The target is a bacterial acylphosphatase, with this sequence: MSEPKDAPARDAGDVLVTVHGRVQGVGFRESMIAAAMALGVSGWVRNRIEGSVEAVLRGTPQARQALLRWSQRGPAAARVERVEVRPASAQESELVRDGFRRLETR

The starting nanobody, numbered sequentially along its chain, was: QVQLVESGGGPVEAGGSLRLSCAASGRDFSRYTVAWFRQAPGKEREFLSVLGPSGETLSIADSVKGRFTMSRDPAKITVYLQMNGLKPEDTAVYYCAATLVTSGLGPSSESIYLDWGQGTQVTVSS

Here is the predicted structure of the unmutated complex.
Amino acid sequence: MSEPKDAPARDAGDVLVTVHGRVQGVGFRESMIAAAMALGVSGWVRNRIEGSVEAVLRGTPQARQALLRWSQRGPAAARVERVEVRPASAQESELVRDGFRRLETR
Amino acid sequence: QVQLVESGGGPVEAGGSLRLSCAASGRDFSRYTVAWFRQAPGKEREFLSVLGPSGETLSIADSVKGRFTMSRDPAKITVYLQMNGLKPEDTAVYYCAATLVTSGLGPSSESIYLDWGQGTQVTVSS
């Protein structure tokens, strides 16, 4: 399958992904780091106080989409209910370093 | 993860109607965003329409607007594609697909759909 040809700007940059459901305390962040490394995605992941897991994904459009597909399942103990995606803000992108790392809960 | 099965395809005369069904097994299907795509011989797969978990149409391709309508049964275990005014160029394999992604550009992009059916053939004769 192919994506729309005329949407390169939306696929060119970092995205913020918010995963809702039973996603904290189930190894989600650790598993996401492993998946990101295997897929060549840079970025970060953290728990939110309200109960979600959020992450910034940097990489090729294909690599980002593969990790997004993975996040709909997560680790075996997770129960994902909904995934939201938007462009990352400048502040969110500034937190990206080499690799894919855990940030503190906020 | 859900397992999806399309049905309702078959031969139909131009100008006719068909209703395709997408039935799911596995996790609670009612939470999923569900889309229909089609692929004609020798062509790229084409997005048609996508229905949100609440039963609202989130997007529909211009090529089928006014002719195709999605709906969801009251128990939310089956999703339908009603196709009216069928034309020979609607001949294709029709696929349903499901995702937990609810926002962003994603609903019309096939890359976010985790679960896909095997497809059902629609053949429109002139």

Every structure and outcome here was predicted by computation, and none was measured at the bench.

The first candidate was V101→F, in the binder's CDR3. The valine lay against the target's Q72, on a helix, and V83, on a strand. Put simply, V101→F was predicted to make this binder stick far less tightly. No reliable pose emerged, perhaps because the space between helix and strand was too tight for a ring.

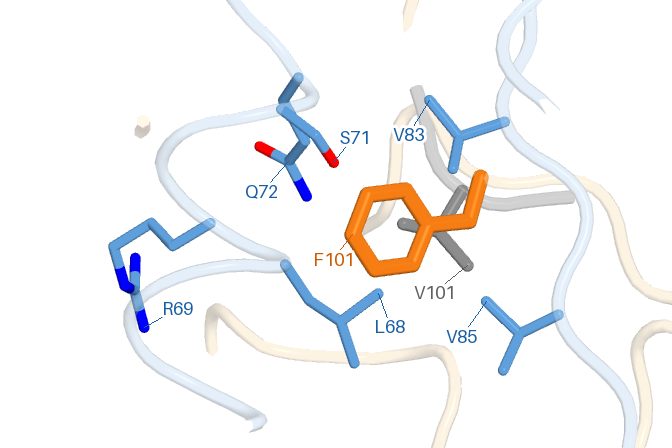
V101→F near target L68, R69, Q72, V83 and V85, with the old side chain gray, the new one orange and target residues blue. Dashes in these pictures mark polar contacts in a single prediction; only those that persist from model to model count as bonds in the text.

Next came L100→R/L105→M/L114→F, all in CDR3. L100 touched target V80 and made backbone hydrogen bonds to Q72 and V83. L105 had no steady partner, and L114 rested on target R69 and Q72. This variant was built from the parent, the best design so far, and was predicted to be much the weaker binder. The complex could not be placed with confidence, and no single substitution could be blamed.

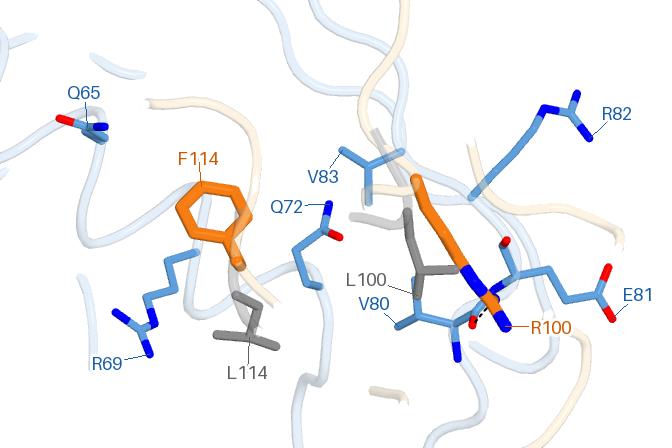
L100→R and L114→F near target R69, Q72 and V80 through V83.

In L105→R/S109→N/S111→R, only S111 had held steady contacts, its side chain hydrogen-bonding to target Q65 and its backbone to R69. Against the target, the variant was predicted to perform worse than the parent. Both arginines formed salt bridges with target D11, while N109 found no partner. But the pose shifted and binder I112 lost its backbone bond to Q72, so the new charge pairs apparently did not repay a looser hold on the helix.

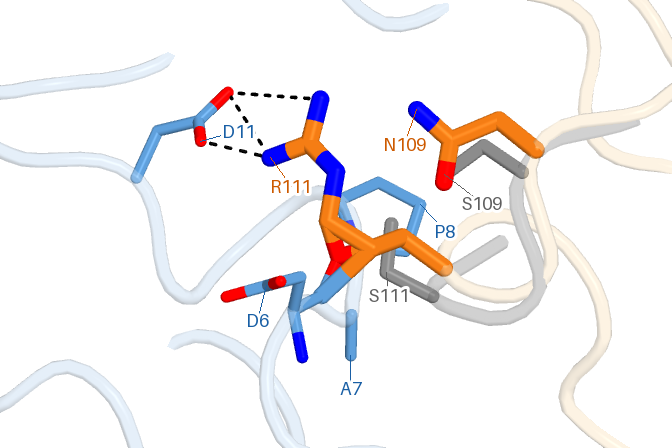
S111→R and S109→N near target D6, A7, P8 and D11, with the old binder laid onto the new pose.

L114→K replaced the leucine lying across target R69 and Q72. The predicted verdict was reduced binding. The lysine kept only the Q72 contact, and although binder I112 now reached Q65 and L68, binder R27 lost its bond to the V80 backbone. A positive charge was probably unwelcome beside the target's R69 and R73.

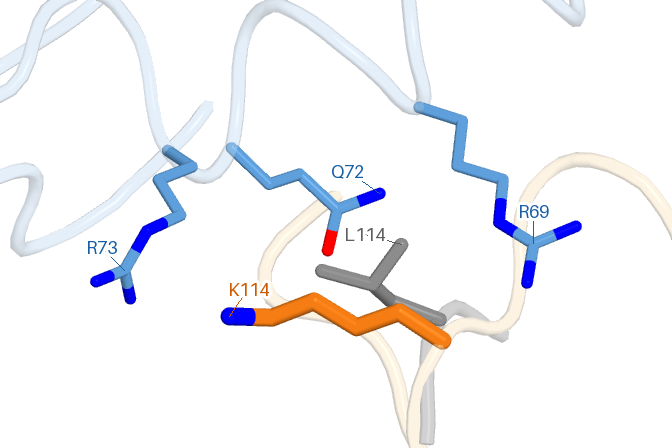
L114→K near target R69, Q72 and R73.

V101→H returned to the valine between target Q72 and V83. Carrying it, the binder formed a predicted interaction far weaker than the parent's. Again there was no trustworthy pose. A polar ring and a greasy one had now fared alike, which pointed to size or shape.

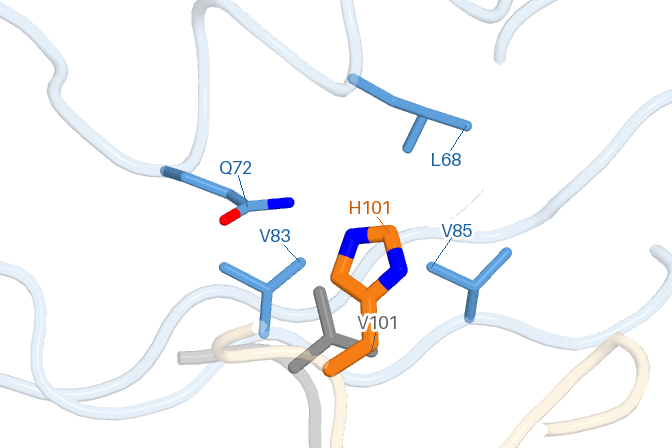
V101→H near target L68, Q72, V83 and V85.

L114→I swapped the leucine on target R69 and Q72 for its isomer. Put simply, the model had this binder sticking more tightly, and it became the parent. Isoleucine kept both contacts, reached R73 and bonded to it through the backbone. Binder Q1 also engaged R73, and S103 paired backbones with target V85. The different branching seemingly let the loop settle against both helix and strand.

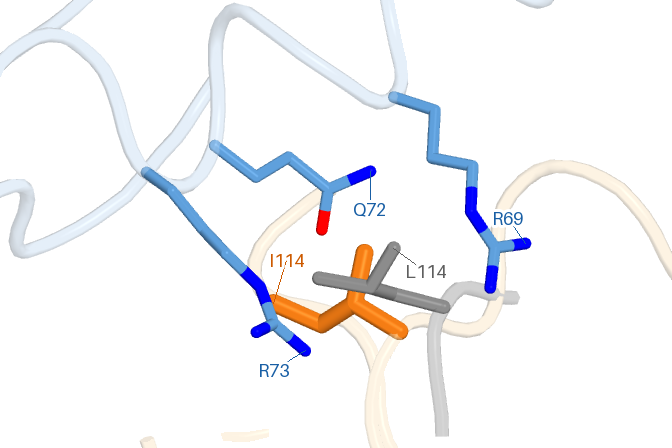
L114→I near target R69, Q72 and R73.

I114→Q then put an amide where isoleucine touched target R69, Q72 and R73. Built from the new parent, this variant was predicted to be by far the weaker binder. Glutamine hydrogen-bonded to R73 and the R69 backbone, but left Q72, and the Q1–R73 and S103–V85 binder–target bonds disappeared. Local polar bonds seemed a poor trade for a well-seated loop.

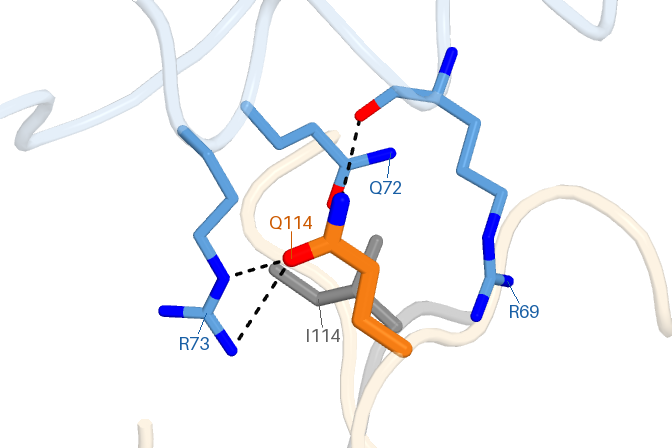
I114→Q near target R69, Q72 and R73.

G104→P changed a CDR3 glycine that only grazed target V85. The variant's predicted performance was worse than the parent's. Proline met target R86 and the pose shifted: binder T102 replaced S103 as V85's backbone partner, and T99 lost its bond to Q72. Proline is rigid and has no backbone NH, which likely disturbed the pairing along this strand.

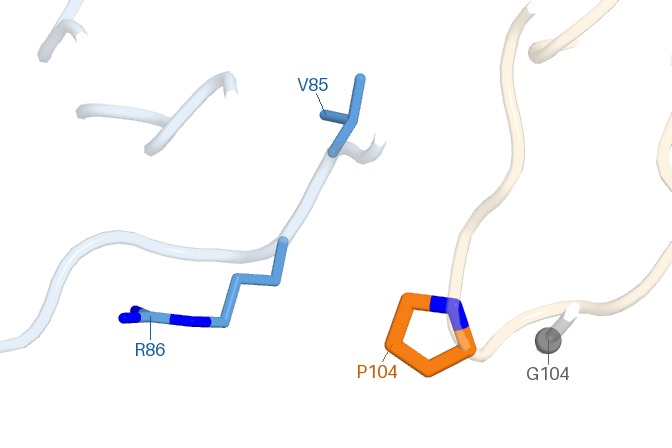
G104→P near target V85 and R86, with the old binder laid onto the new pose.

S111→I removed the serine bonded to target Q65 and R69. The computed verdict was sharply reduced binding. Isoleucine found no steady partner, the pose moved, and binder Q1 came off R73. A bulky, branched side chain probably kept this part of the loop from approaching the helix.

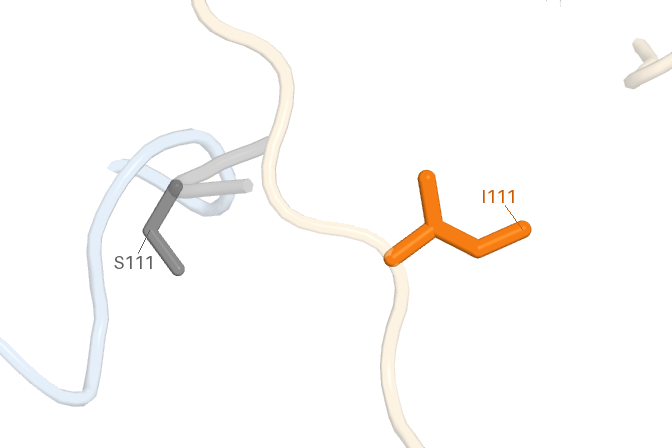
S111→I, with the old binder laid onto the new pose and no target residue close enough to draw.

T102→I/I112→D/I114→A altered CDR3 along both helix and strand. T102 touched target R82 and paired backbones with V83, I112's backbone bonded to Q72, and I114 covered R69, Q72 and R73. With these substitutions, the predicted interaction was much weaker than the parent's. No dependable pose remained to show which was responsible.

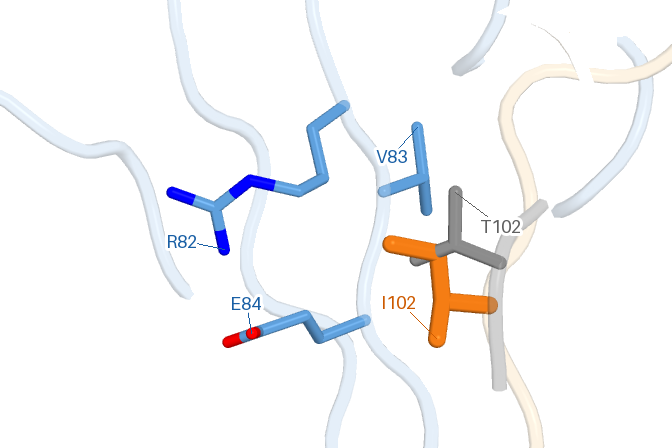
T102→I near target R82, V83 and E84.

In S103→W/S111→P/I114→H, the old residues had held target V85, Q65 and R69, and R69, Q72 and R73, respectively. Put simply, the trio was expected to make the binder stick far less tightly. In a shifted pose, tryptophan leaned on V85 without the backbone pairing, proline merely brushed the helix, and histidine bonded to R73 but left Q72. The lost backbone bonds plausibly contributed.

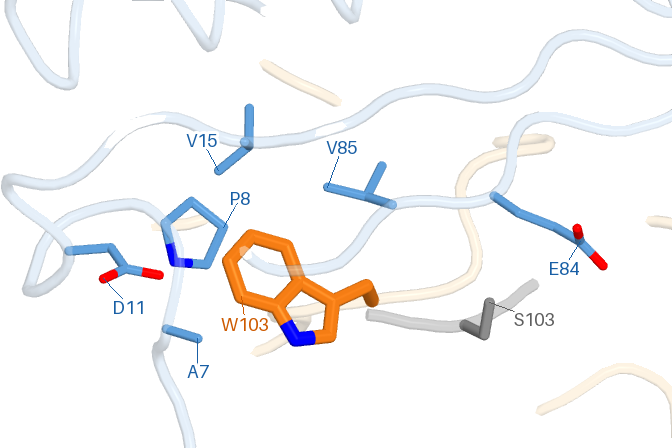
S103→W near target A7, P8, D11, V15, E84 and V85.

R27→F/L100→K/L105→I reached into CDR1, where R27 now only skimmed target R79. L100 sat on V80 with backbone bonds to Q72 and V83, and L105 lay just within reach of V85. Built from the parent, this variant was modelled as the weaker binder. F27 had no steady partner, K100 kept leucine's contacts and added a bond to V80, and I105 settled on V85. Elsewhere, binder R31 left E81 and Q1 lost its bond to R73. These mixed changes offered no clear explanation.

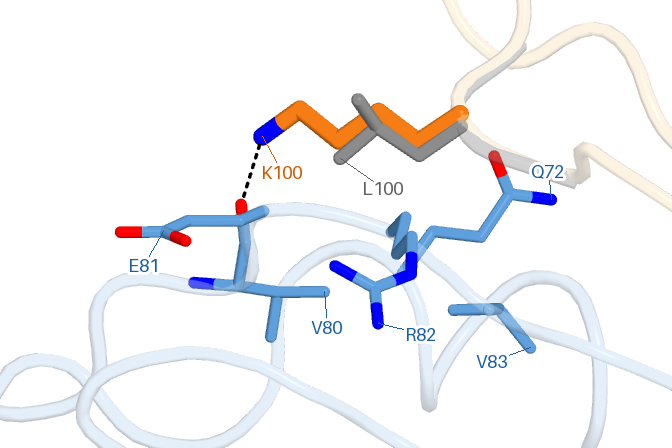
L100→K near target Q72 and V80 through V83.

Then came L105→Y/S109→G/S111→G. L105 and S109 made only glancing contact with target V85 and Q65, respectively, while S111 bonded to Q65 and R69. Against the target, this variant was predicted to perform better, and it became the parent. Tyrosine spread across target P8, Q65, L68 and V85. G109 had no steady contact, and G111 kept the backbone bond to R69, showing that the serine hydroxyl was dispensable here. The ring may have bridged helix and strand while the glycines gave it room, though their contributions were not separated.

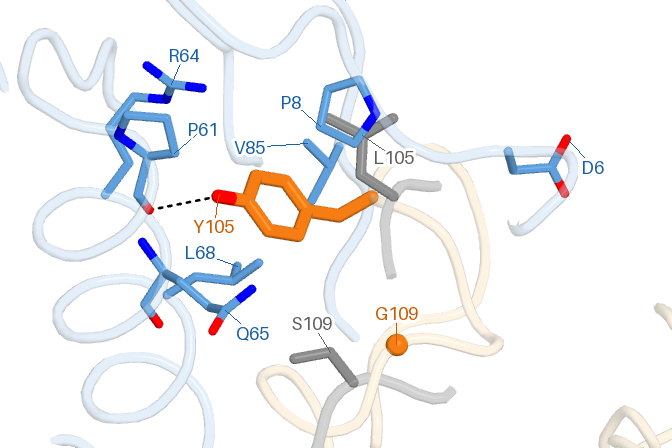
L105→Y and S109→G near target P8, R64, Q65, L68 and V85.

R31→I/Y105→H/I114→Q replaced that tyrosine, along with the CDR1 arginine resting on target E81 and the isoleucine on R69, Q72 and R73. The predicted verdict was greatly reduced binding. The binder adopted a different pose, with I31 and H105 lacking steady partners and Q114 lying against target W70, R73 and G74. Glutamine had already been costly alone, so it may have contributed again.

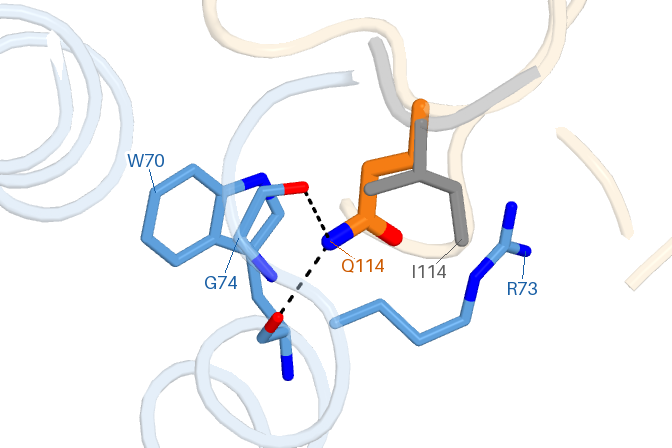
I114→Q near target W70, R73 and G74, with the old binder laid onto the new pose.

In T102→H/S103→L/D115→Y, the first two positions had paired backbones with target V83 and V85, and D115, also in CDR3, had formed a salt bridge with R73. Carrying this set, the binder's modelled interaction was far weaker than the parent's. The pose shifted. H102 kept its V83 pairing but lost R82, L103 came off the strand, and Y115 offered R73 only a hydrogen bond. Both the shorter pairing and the lost charge could have mattered.

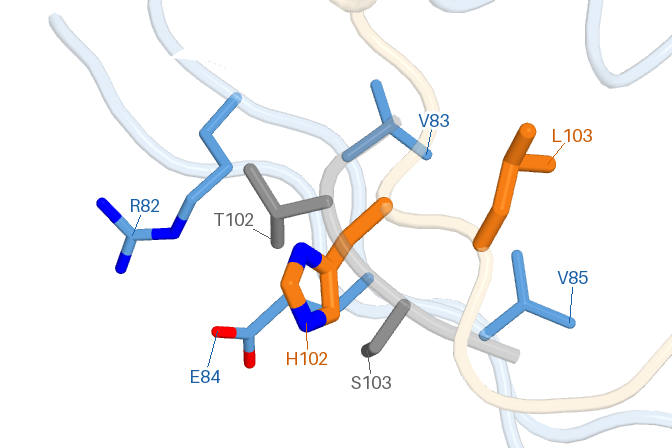
T102→H and S103→L near target R82 through V85.

I114→A trimmed the side chain covering target R69, Q72 and R73. Put simply, it was predicted to make the binder stick more tightly, and it was kept. Alanine still touched R69 and Q72, and although it gave up R73, binder G104 gained a backbone bond to V85. Less bulk may have let the loop lie further along the strand. The earlier setback involving alanine thus probably arose from its companion substitutions or its different parent.

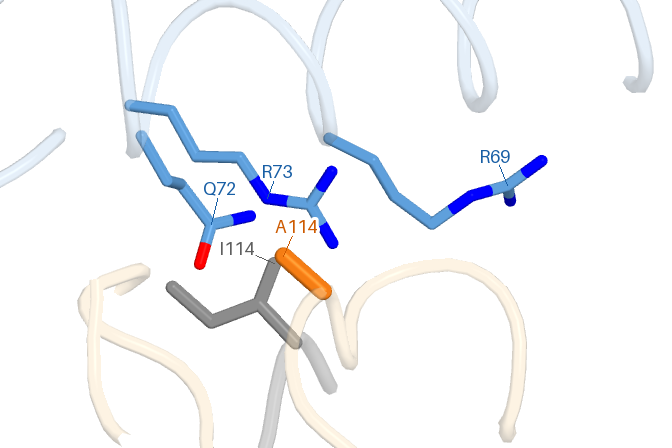
I114→A near target R69, Q72 and R73.

That candidate was the best overall, differing from the start by L105→Y/S109→G/S111→G/L114→A. It had a confidently modelled interface and was predicted to bind far better than the starting nanobody. Its sequence was: QVQLVESGGGPVEAGGSLRLSCAASGRDFSRYTVAWFRQAPGKEREFLSVLGPSGETLSIADSVKGRFTMSRDPAKITVYLQMNGLKPEDTAVYYCAATLVTSGYGPSGEGIYADWGQGTQVTVSS

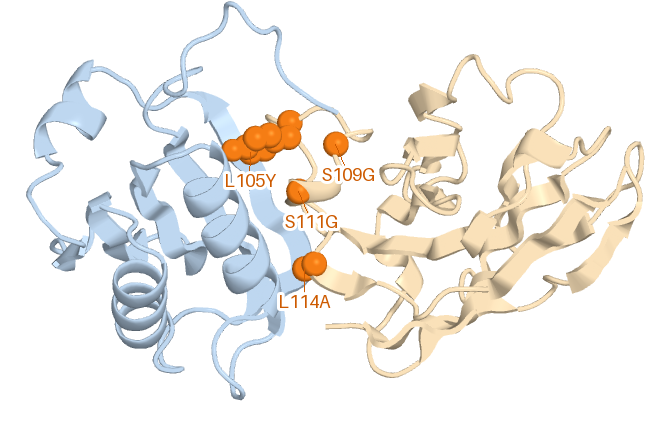
The final complex, with the target pale blue, the binder pale orange and the side chains that differ from the start as orange spheres.

So what does this target want? The predictions favor a CDR3 that follows the target's V80–V85 strand while holding the Q65–R73 helix, largely through backbone hydrogen bonds. Binder positions 100 and 102–104 pair with V83 and V85, and they fared best with leucine, threonine, serine and glycine, respectively. Binder T99, L100 and I112 bond to Q72, while CDR1's R27 and R31 add contacts at V80 and E81.

Among binder side chains, the predictions favor a compact hydrophobic valine at 101, tyrosine at 105 together with glycines at 109 and 111, and a compact nonpolar residue at 114, preferably alanine. They argue against rings at 101, proline at 104, bulk at 111, and lysine or glutamine at 114, and against new salt bridges or hydrogen bonds that come at the price of unseating the loop.